# A nanobody against ribosome-binding factor A, one mutant at a time

The target is ribosome-binding factor A from a Cloacimonadota bacterium; the sequence shown may be one domain of it.

Target sequence: MSSIRIMRLQKELGRLFNAVINNKIRDPRLQWISFSAIKLSSDMQYAKVYFTFMNEKETPESLTKLLTRSSGVFKKEIATAKMMRIIPELTFIYDSVEEEAGKLDKIFAKIEKEKKDY

Starting nanobody, numbered sequentially along the chain: QVQLVESGGGLVQPGGSLRLSCVASGFTSSTIPVNWFRQAPGKEREFVAGVSNRGTSTYYADSVKGRFTVSRDDAKNTVYLQMNSLKPEDTGVYYCKRFDNERGGYLWGQGTQVTVSS

The two are predicted to dock like this:
Amino acid sequence: MSSIRIMRLQKELGRLFNAVINNKIRDPRLQWISFSAIKLSSDMQYAKVYFTFMNEKETPESLTKLLTRSSGVFKKEIATAKMMRIIPELTFIYDSVEEEAGKLDKIFAKIEKEKKDY
Amino acid sequence: QVQLVESGGGLVQPGGSLRLSCVASGFTSSTIPVNWFRQAPGKEREFVAGVSNRGTSTYYADSVKGRFTVSRDDAKNTVYLQMNSLKPEDTGVYYCKRFDNERGGYLWGQGTQVTVSS
């Protein structure tokens, strides 16, 4: 399987999953989710689904559980779109990139303040 | 090119009202959560209000509950923040934030200044 074909499928799955969360999911706690990346195993039997969210009242742990309980909705949409012959098992993983970038910005701001105090 | 543009800021007296707009352009999907943040001089950005995908859920920081209303018009790719009973503490630069599906990350607007002063 070429890496270009796998990367295209992963991007198409990302678009599908974001459309599903935006248009098909009714649970209010999940209506703040965005999927940042989908990574398929080489045999395409497993998918890591990376997500972020904008609702500060929820935690990555609680949303991971809710998304996992909703796996059937995502699998059904893959099947309906006829994107894959074998529907992968889904693992939802919190994407902390935005949170980690914010910590780094605070460190740099502190360093700049300390330089000015000299 | 994907952009968020805030507008509608200005100078108002305490007790006054303003309506901010956040217009999204270059996006292929309009039904994505949008949060409003604000930043006073010398402070970190703080959450103000958010509207979920499709607009079915909203939530507000305690400091603005009952005074601010967030809404969306997806046909215009626009999210609004109606701000009533403005206080000097509401002074700051107001930003909107949403996910950019094509980049797999969050996007901020440039901000619009709100000044509440007698």

Nothing here was tested at the bench: the structures are computed, and so is every effect on binding.

## CDR2 beside the target's Gln31 and Trp32

The first mutant carries one mutation in CDR2, serine 52 to arginine. It is expected to be a much weaker binder, so the starting design remains the best design so far. Ser52 is a small residue that hydrogen-bonds to the target's Gln31 and packs against Gln31 and Trp32. The model does not settle on a position for the arginine, so the contacts cannot say why it fails; its much greater size is one possible reason.

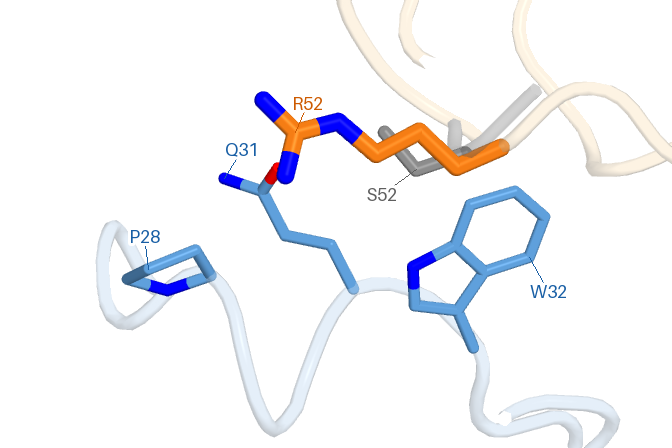
Serine 52 to arginine in the binder, with the old side chain in gray, the new one in orange and the target's Pro28, Gln31 and Trp32 in blue. Only one of the repeated predictions is pictured each time, with dashes for its possible hydrogen bonds; the text follows the consensus of the predictions, so the two can differ.

## The CDR1 tip, the CDR2 edge and CDR3

The next mutant combines isoleucine 32 to tyrosine, in CDR1, with tyrosine 59 to serine, in CDR2. Predicted binding is improved, and both mutations are carried forward. Ile32 makes only slight contact with the target's Asn22, whereas Tyr32 packs on Asn18. At position 59 contacts are lost: the tyrosine packs on Trp32 and Asn55 and hydrogen-bonds to the backbone of Met54 and Glu56, while the serine just grazes Trp32. The gain may come from the larger aromatic surface at 32, but the pair is not separated.

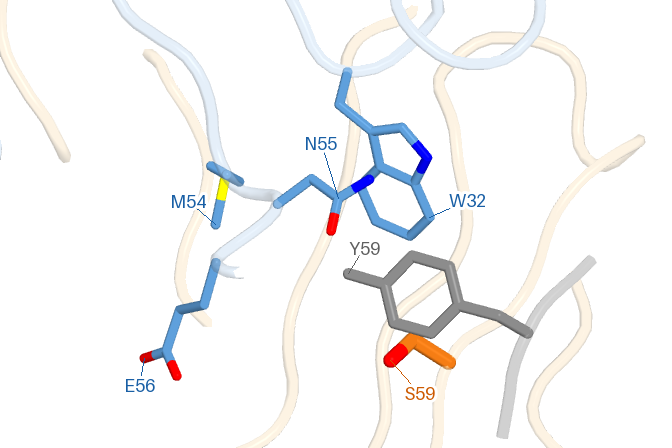
Tyrosine 59 to serine in the binder, near the target's Trp32, Met54, Asn55 and Glu56.

In CDR3, asparagine 101 to phenylalanine is made alone. Predicted affinity rises, and Phe101 joins the best design so far. Asn101 has no steady contact with the target at this stage. The phenylalanine packs on Lys11, Gly14 and Arg15 of a target helix and on Ser36 of a neighboring strand. A broad nonpolar ring probably covers this surface better than a small polar side chain.

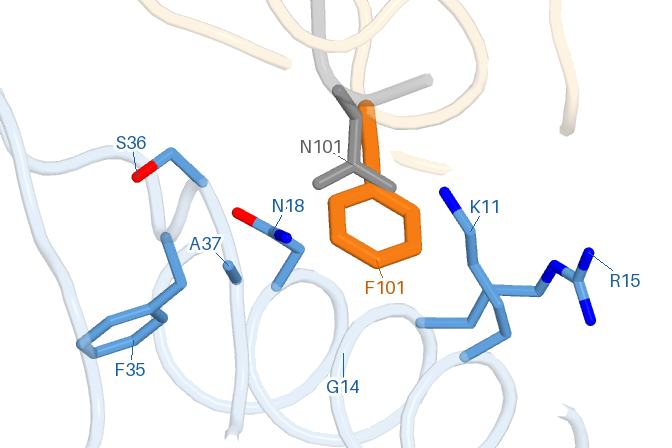
Asparagine 101 to phenylalanine in the binder, near the target's Lys11, Gly14, Arg15, Asn18, Phe35, Ser36 and Ala37.

## Around the target's Met54 and Thr52

Another single mutation, asparagine 35 to tyrosine, falls in CDR1. It is expected to reduce affinity and is dropped. Asn35 packs on the target's Met54 and hydrogen-bonds to its backbone. Tyr35 still packs on Met54 and adds Trp32, but the hydrogen bond disappears. Losing that polar contact may cost more than the extra aromatic packing returns.

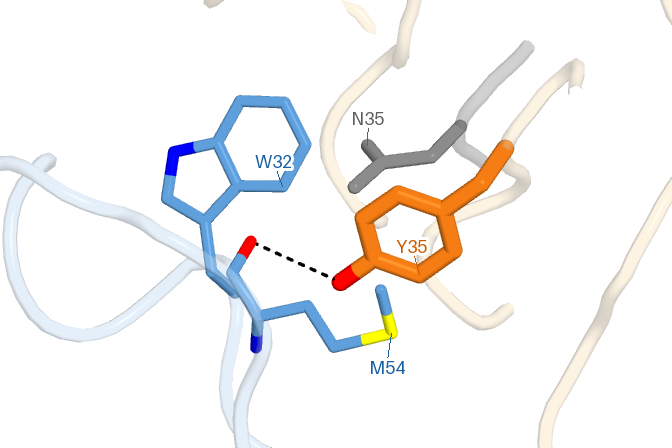
Asparagine 35 to tyrosine in the binder, near the target's Trp32 and Met54.

Threonine 58 to proline, in CDR2, is paired with tyrosine 106 to isoleucine, in CDR3. This mutant is predicted to impair binding, and neither mutation is kept. Thr58 only brushes the target's Trp32, and Pro58 has no steady contact. Tyr106 does far more: it hydrogen-bonds to Thr52 and packs on Thr52, Met54 and Glu98, of which Ile106 retains only Glu98. Isoleucine cannot form a side-chain hydrogen bond, which may contribute, though the two mutations are not tested apart.

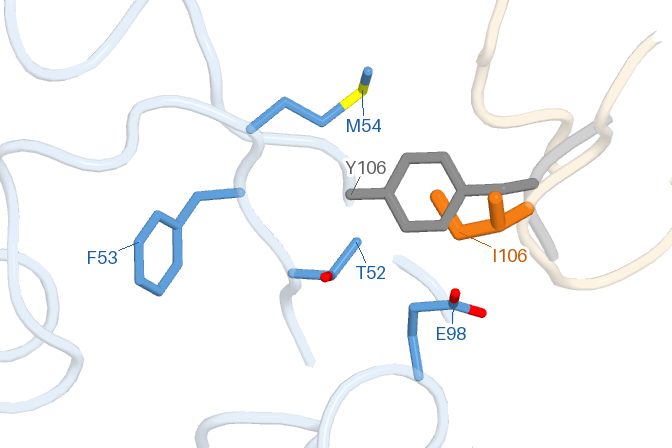
Tyrosine 106 to isoleucine in the binder, near the target's Thr52, Phe53, Met54 and Glu98.

## The outer edges of CDR1 and CDR2

Here serine 30 to valine, in CDR1, accompanies serine 59 to leucine, in CDR2. The mutant is expected to be a stronger binder, and both mutations enter the best design so far. Ser30 has only slight contact with the target's Ala19 and Asn22; Val30 packs on Asn18 and Ala19. Ser59 packs on Trp32 alone, while Leu59 reaches Trp32, Asn55 and Lys57. Some contacts with Asn22 by the binder's Thr31 and Asn53 are lost. Greater nonpolar surface at both edges may outweigh them, but the shares of the two mutations are unknown.

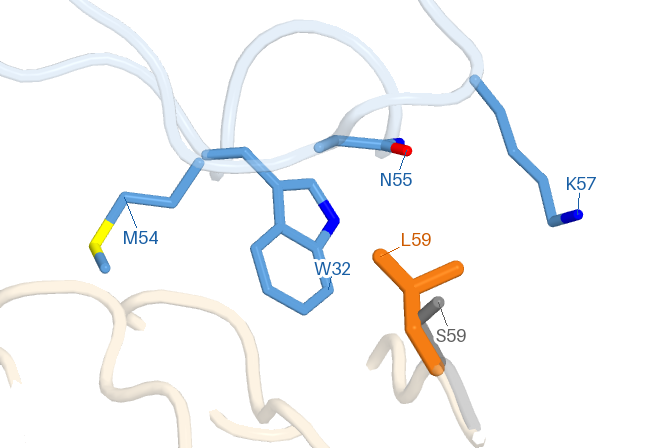
Serine 59 to leucine in the binder, near the target's Trp32, Met54, Asn55 and Lys57.

Two CDR2 mutations follow together: serine 52 to glycine and arginine 54 to valine. Predicted affinity falls, and the best design so far stands. Gly52 makes only light contact with the target's Gln31 and Trp32, on which Ser52 packs. Arg54 packs on Gln31 and Arg26, although Arg26 has the same charge; Val54 packs on Gln31 and Asn22 instead. Relieving the like charges does not bring a net gain, and the thinner contact at position 52 may be part of the reason.

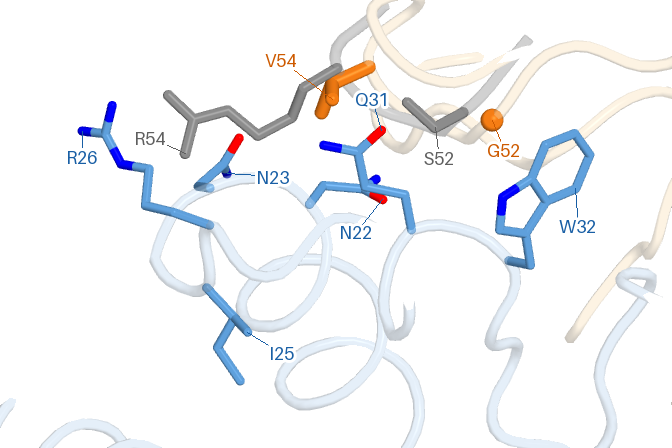
Arginine 54 to valine and serine 52 to glycine in the binder, near the target's Asn22, Asn23, Ile25, Arg26, Gln31 and Trp32.

## The CDR3 phenylalanines and the middle of CDR2

Both CDR3 phenylalanines change in the next mutant: phenylalanine 99 to serine and phenylalanine 101 to lysine. Predicted binding is greatly reduced, and both phenylalanines stay. Phe99 packs on the target's Ser34, Phe35, Ser36 and Thr52; Ser99 swaps this for hydrogen bonds to Ser34 and Thr52. Phe101 packs on Lys11, Gly14, Arg15 and Ser36, while Lys101 only skims Arg15 and Ser36. Lost aromatic surface is a likely cause, with no way to divide it between the two positions.

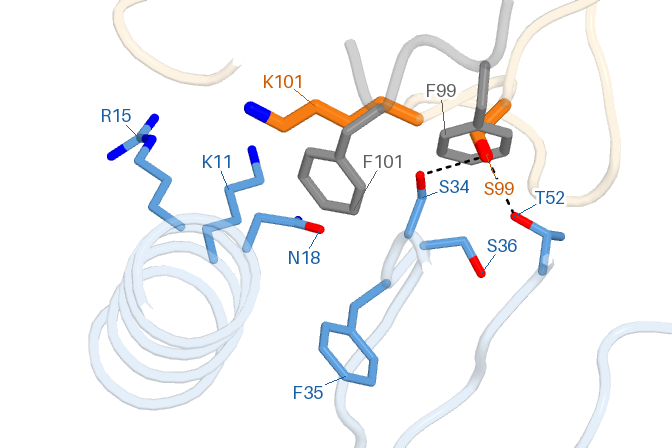
Phenylalanine 101 to lysine and phenylalanine 99 to serine in the binder, near the target's Lys11, Arg15, Asn18, Ser34, Phe35, Ser36 and Thr52.

Neighboring CDR2 residues change in serine 52 to phenylalanine with asparagine 53 to aspartate. The mutant is expected to be a far weaker binder and is set aside. Ser52 packs on the target's Gln31 and Trp32, and Asn53 packs on Gln31 and hydrogen-bonds to its backbone. Neither new side chain is placed with confidence, so the contacts offer no explanation.

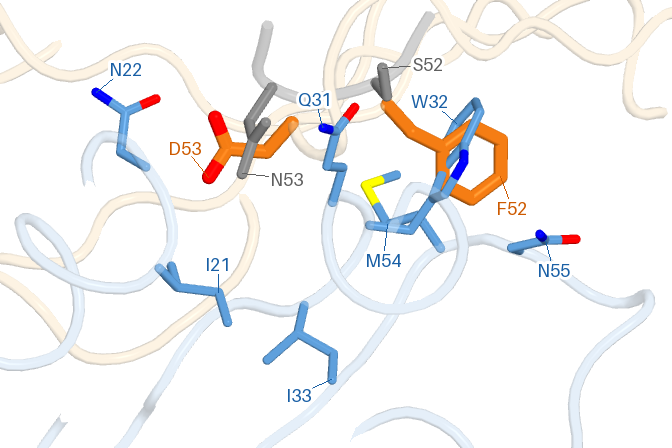
Serine 52 to phenylalanine and asparagine 53 to aspartate in the binder, laid onto the earlier design's pose near the target's Ile21, Asn22, Gln31, Trp32, Ile33, Met54 and Asn55.

Serine 52 to asparagine, in CDR2, is next combined with phenylalanine 99 to leucine, in CDR3. Predicted affinity drops sharply, and neither mutation is adopted. Asn52 keeps the packing on the target's Gln31 and Trp32 and even gains a hydrogen bond to Gln31. Leu99 still packs on Ser34 and Ser36 but loses Phe35 and Thr52. The missing aromatic ring may matter here, although the pair leaves the cause open.

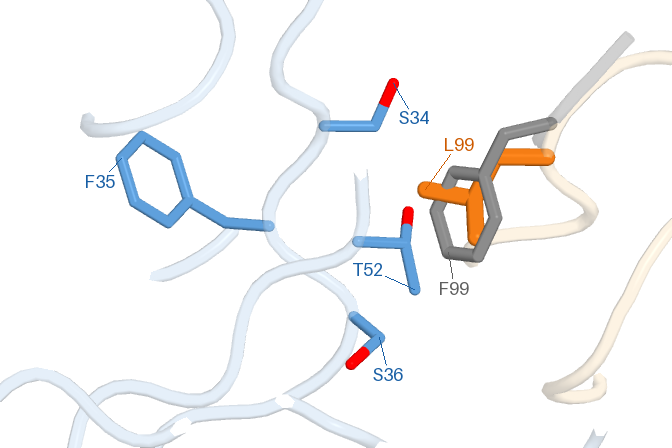
Phenylalanine 99 to leucine in the binder, near the target's Ser34, Phe35, Ser36 and Thr52.

## The two ends of CDR3 and the tip of CDR1

The following mutant has phenylalanine 101 to tryptophan and tyrosine 106 to histidine, both in CDR3. It is predicted to impair binding, so Phe101 and Tyr106 remain. Trp101 keeps every contact of Phe101 and adds packing on the target's Phe35 and Ala37, plus a hydrogen bond to the backbone of Lys11. His106 keeps packing on Thr52 and Glu98 but loses Met54 and the hydrogen bond to Thr52. Those losses may outweigh the gains at 101, but this remains uncertain.

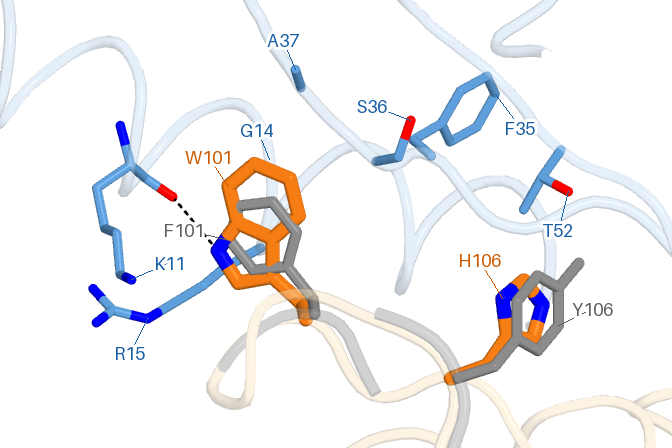
Phenylalanine 101 to tryptophan and tyrosine 106 to histidine in the binder, near the target's Lys11, Gly14, Arg15, Phe35, Ser36, Ala37 and Thr52.

Tyrosine 32 to threonine changes the CDR1 tip alone. The mutant is expected to be a weaker binder, and Tyr32 is retained. In the best design so far, Tyr32 packs on the target's Ser34; Thr32 has no steady contact. The smaller side chain probably gives up useful aromatic surface.

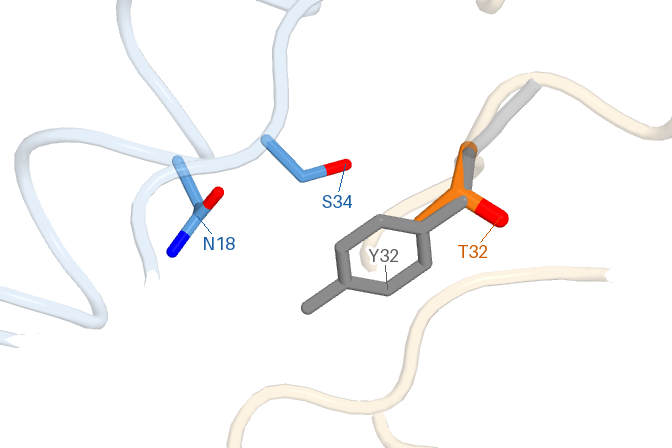
Tyrosine 32 to threonine in the binder, near the target's Asn18 and Ser34.

Tyrosine 32 to phenylalanine, in CDR1, is then joined by asparagine 53 to aspartate, in CDR2. Predicted binding is reduced, and the best design so far is unchanged. Phe32 packs on the target's Ser34 and also Asn18. Asp53 trades packing on Gln31 for packing on Asn22, with hydrogen bonds to Asn22's side chain and backbone. The new contacts look at least as rich as the old, so they do not explain the loss.

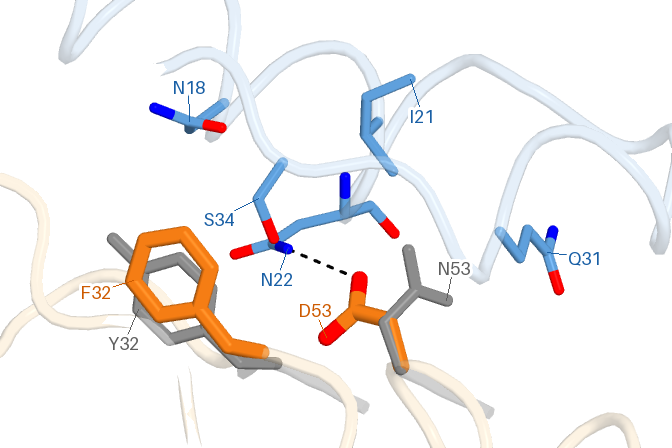
Asparagine 53 to aspartate and tyrosine 32 to phenylalanine in the binder, near the target's Asn18, Ile21, Asn22, Gln31 and Ser34.

## Arg54, Gly50 and the anchors around them

Arginine 54 to phenylalanine, in CDR2, comes with tyrosine 106 to valine, in CDR3. The pair is expected to reduce affinity strongly and is rejected. Phe54 packs on the target's Asn22 and Gln31, giving up Arg26. Val106 holds on to Glu98 but loses Thr52 and Met54. The loss of tyrosine's polar and aromatic contacts is a plausible cause, not an isolated one.

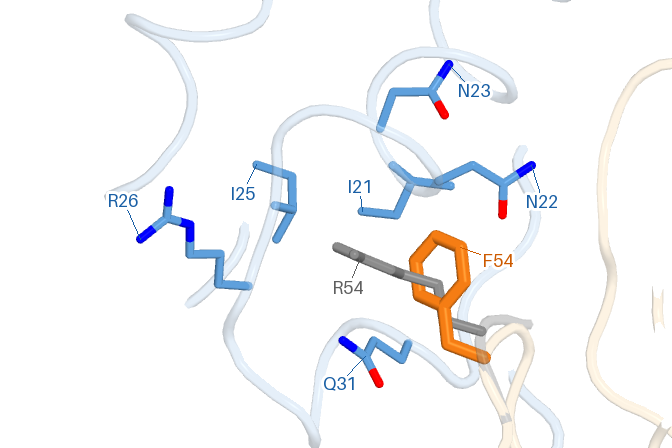
Arginine 54 to phenylalanine in the binder, near the target's Ile21, Asn22, Asn23, Ile25, Arg26 and Gln31.

Glycine 50 to arginine, in CDR2, is tested with phenylalanine 101 to tyrosine, in CDR3. Predicted binding is much reduced, and both original residues stay. Yet contacts are gained: Arg50 forms a salt bridge with the target's Glu56 and packs on Trp32, and Tyr101 keeps the packing of Phe101 while hydrogen-bonding to the backbone of Gln10 and Lys11. Meanwhile, the binder's Asn35 loses its hydrogen bond to the backbone of Met54. A bulky residue in place of glycine may disturb its surroundings.

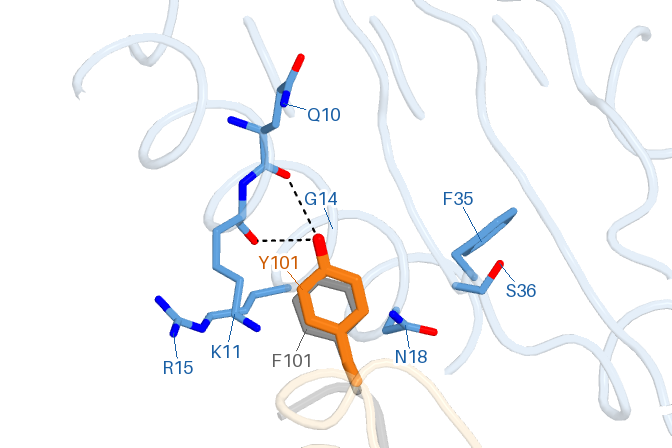
Phenylalanine 101 to tyrosine in the binder, near the target's Gln10, Lys11, Gly14, Arg15, Asn18, Phe35 and Ser36.

Valine 30 to isoleucine, in CDR1, is combined with phenylalanine 99 to leucine, in CDR3. This mutant is predicted to bind far more weakly, and neither mutation is kept. Ile30 packs on the target's Arg15 and Asn18, whereas Val30 packs on Asn18 and Ala19. Leu99 again lacks the packing on Phe35 and Thr52. Reduced aromatic contact at 99 is a reasonable suspicion, but Ile30 could also contribute.

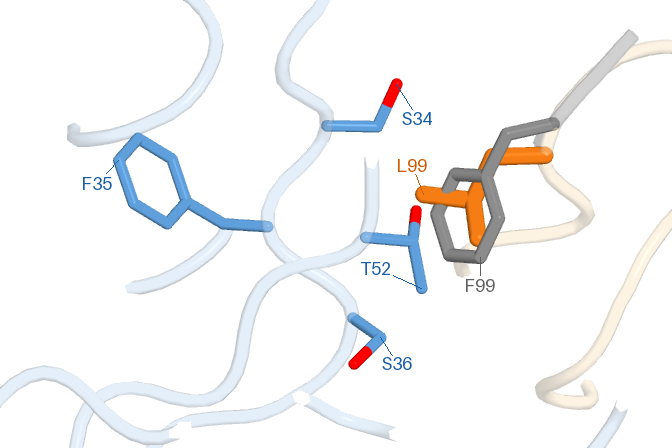
Phenylalanine 99 to leucine in the binder, near the target's Ser34, Phe35, Ser36 and Thr52.

Next come proline 33 to serine, in CDR1, and tyrosine 106 to glutamate, in CDR3. Predicted affinity falls steeply, and the best design so far holds. Ser33 packs on the target's Trp32 but not on Met54, which Pro33 also touches. Glu106 loses Thr52 and Met54 and sits close to Glu98. Repulsion between these two negative charges probably adds to the harm.

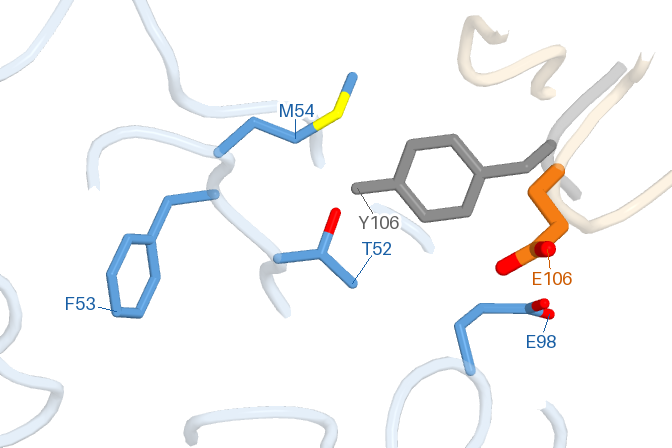
Tyrosine 106 to glutamate in the binder, near the target's Thr52, Phe53, Met54 and Glu98.

Finally, proline 33 to leucine, in CDR1, is paired with glycine 50 to alanine, in CDR2. The mutant is expected to be a much weaker binder and is not carried forward. Leu33 keeps proline's packing on the target's Trp32 and Met54, and Ala50 gains packing on Trp32. Elsewhere, Asn35 again loses its hydrogen bond to the backbone of Met54, and Tyr32 its packing on Ser34. Even small added bulk may shift these neighbors, though neither mutation is tested alone.

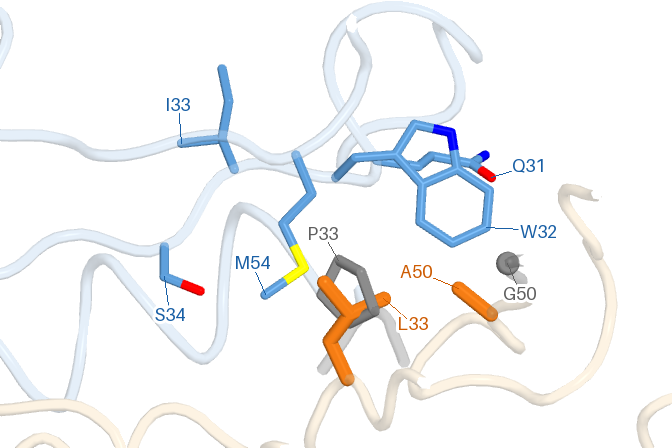
Proline 33 to leucine and glycine 50 to alanine in the binder, near the target's Gln31, Trp32, Ile33, Ser34 and Met54.

## The best design overall

The best design overall carries Val30, Tyr32, Leu59 and Phe101 in place of the original Ser30, Ile32, Tyr59 and Asn101. It is predicted to bind far more strongly than the starting nanobody.

Final design: QVQLVESGGGLVQPGGSLRLSCVASGFTSVTYPVNWFRQAPGKEREFVAGVSNRGTSTLYADSVKGRFTVSRDDAKNTVYLQMNSLKPEDTGVYYCKRFDFERGGYLWGQGTQVTVSS

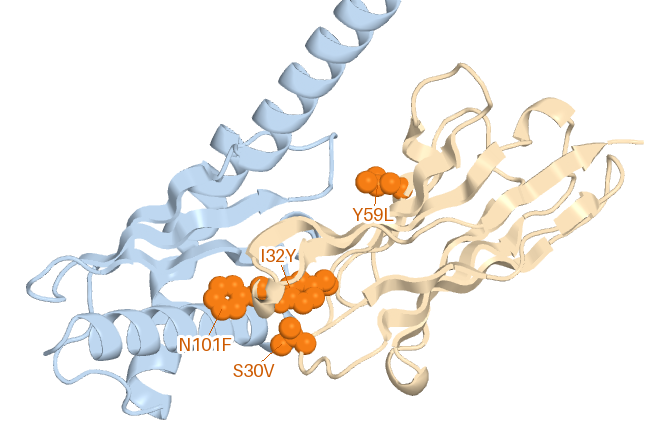
The whole final complex, with the target in pale blue, the binder in pale orange and the side chains that differ from the start as orange spheres.

## What this target wants from a binder

The predictions favor an aromatic CDR3. Phenylalanine at 101, over the target's Lys11, Gly14, Arg15 and Ser36, is supported by a mutation made alone. Tryptophan and tyrosine there appear only in weaker pairs, so their own effects are unknown. Phenylalanine at 99 and tyrosine at 106 also look worth keeping: every mutant that replaces either is predicted to be worse, though always with a second mutation present. At 106, a negative charge beside Glu98 is best avoided.

In CDR1, single mutations favor tyrosine over threonine at 32, and at 35 asparagine, which hydrogen-bonds to the backbone of Met54, over tyrosine. Valine at 30 and leucine at 59 improve predicted binding as a pair, suggesting nonpolar side chains at these edges.

Around Gln31 and Trp32, the predictions favor a small serine at 52 and clearly disfavor arginine. Pro33, Gly50 and Arg54 are also best left alone, with less certainty, since they change only in pairs. The broader lesson is that added contacts do not guarantee stronger predicted binding: a new side chain also has to spare the contacts around it.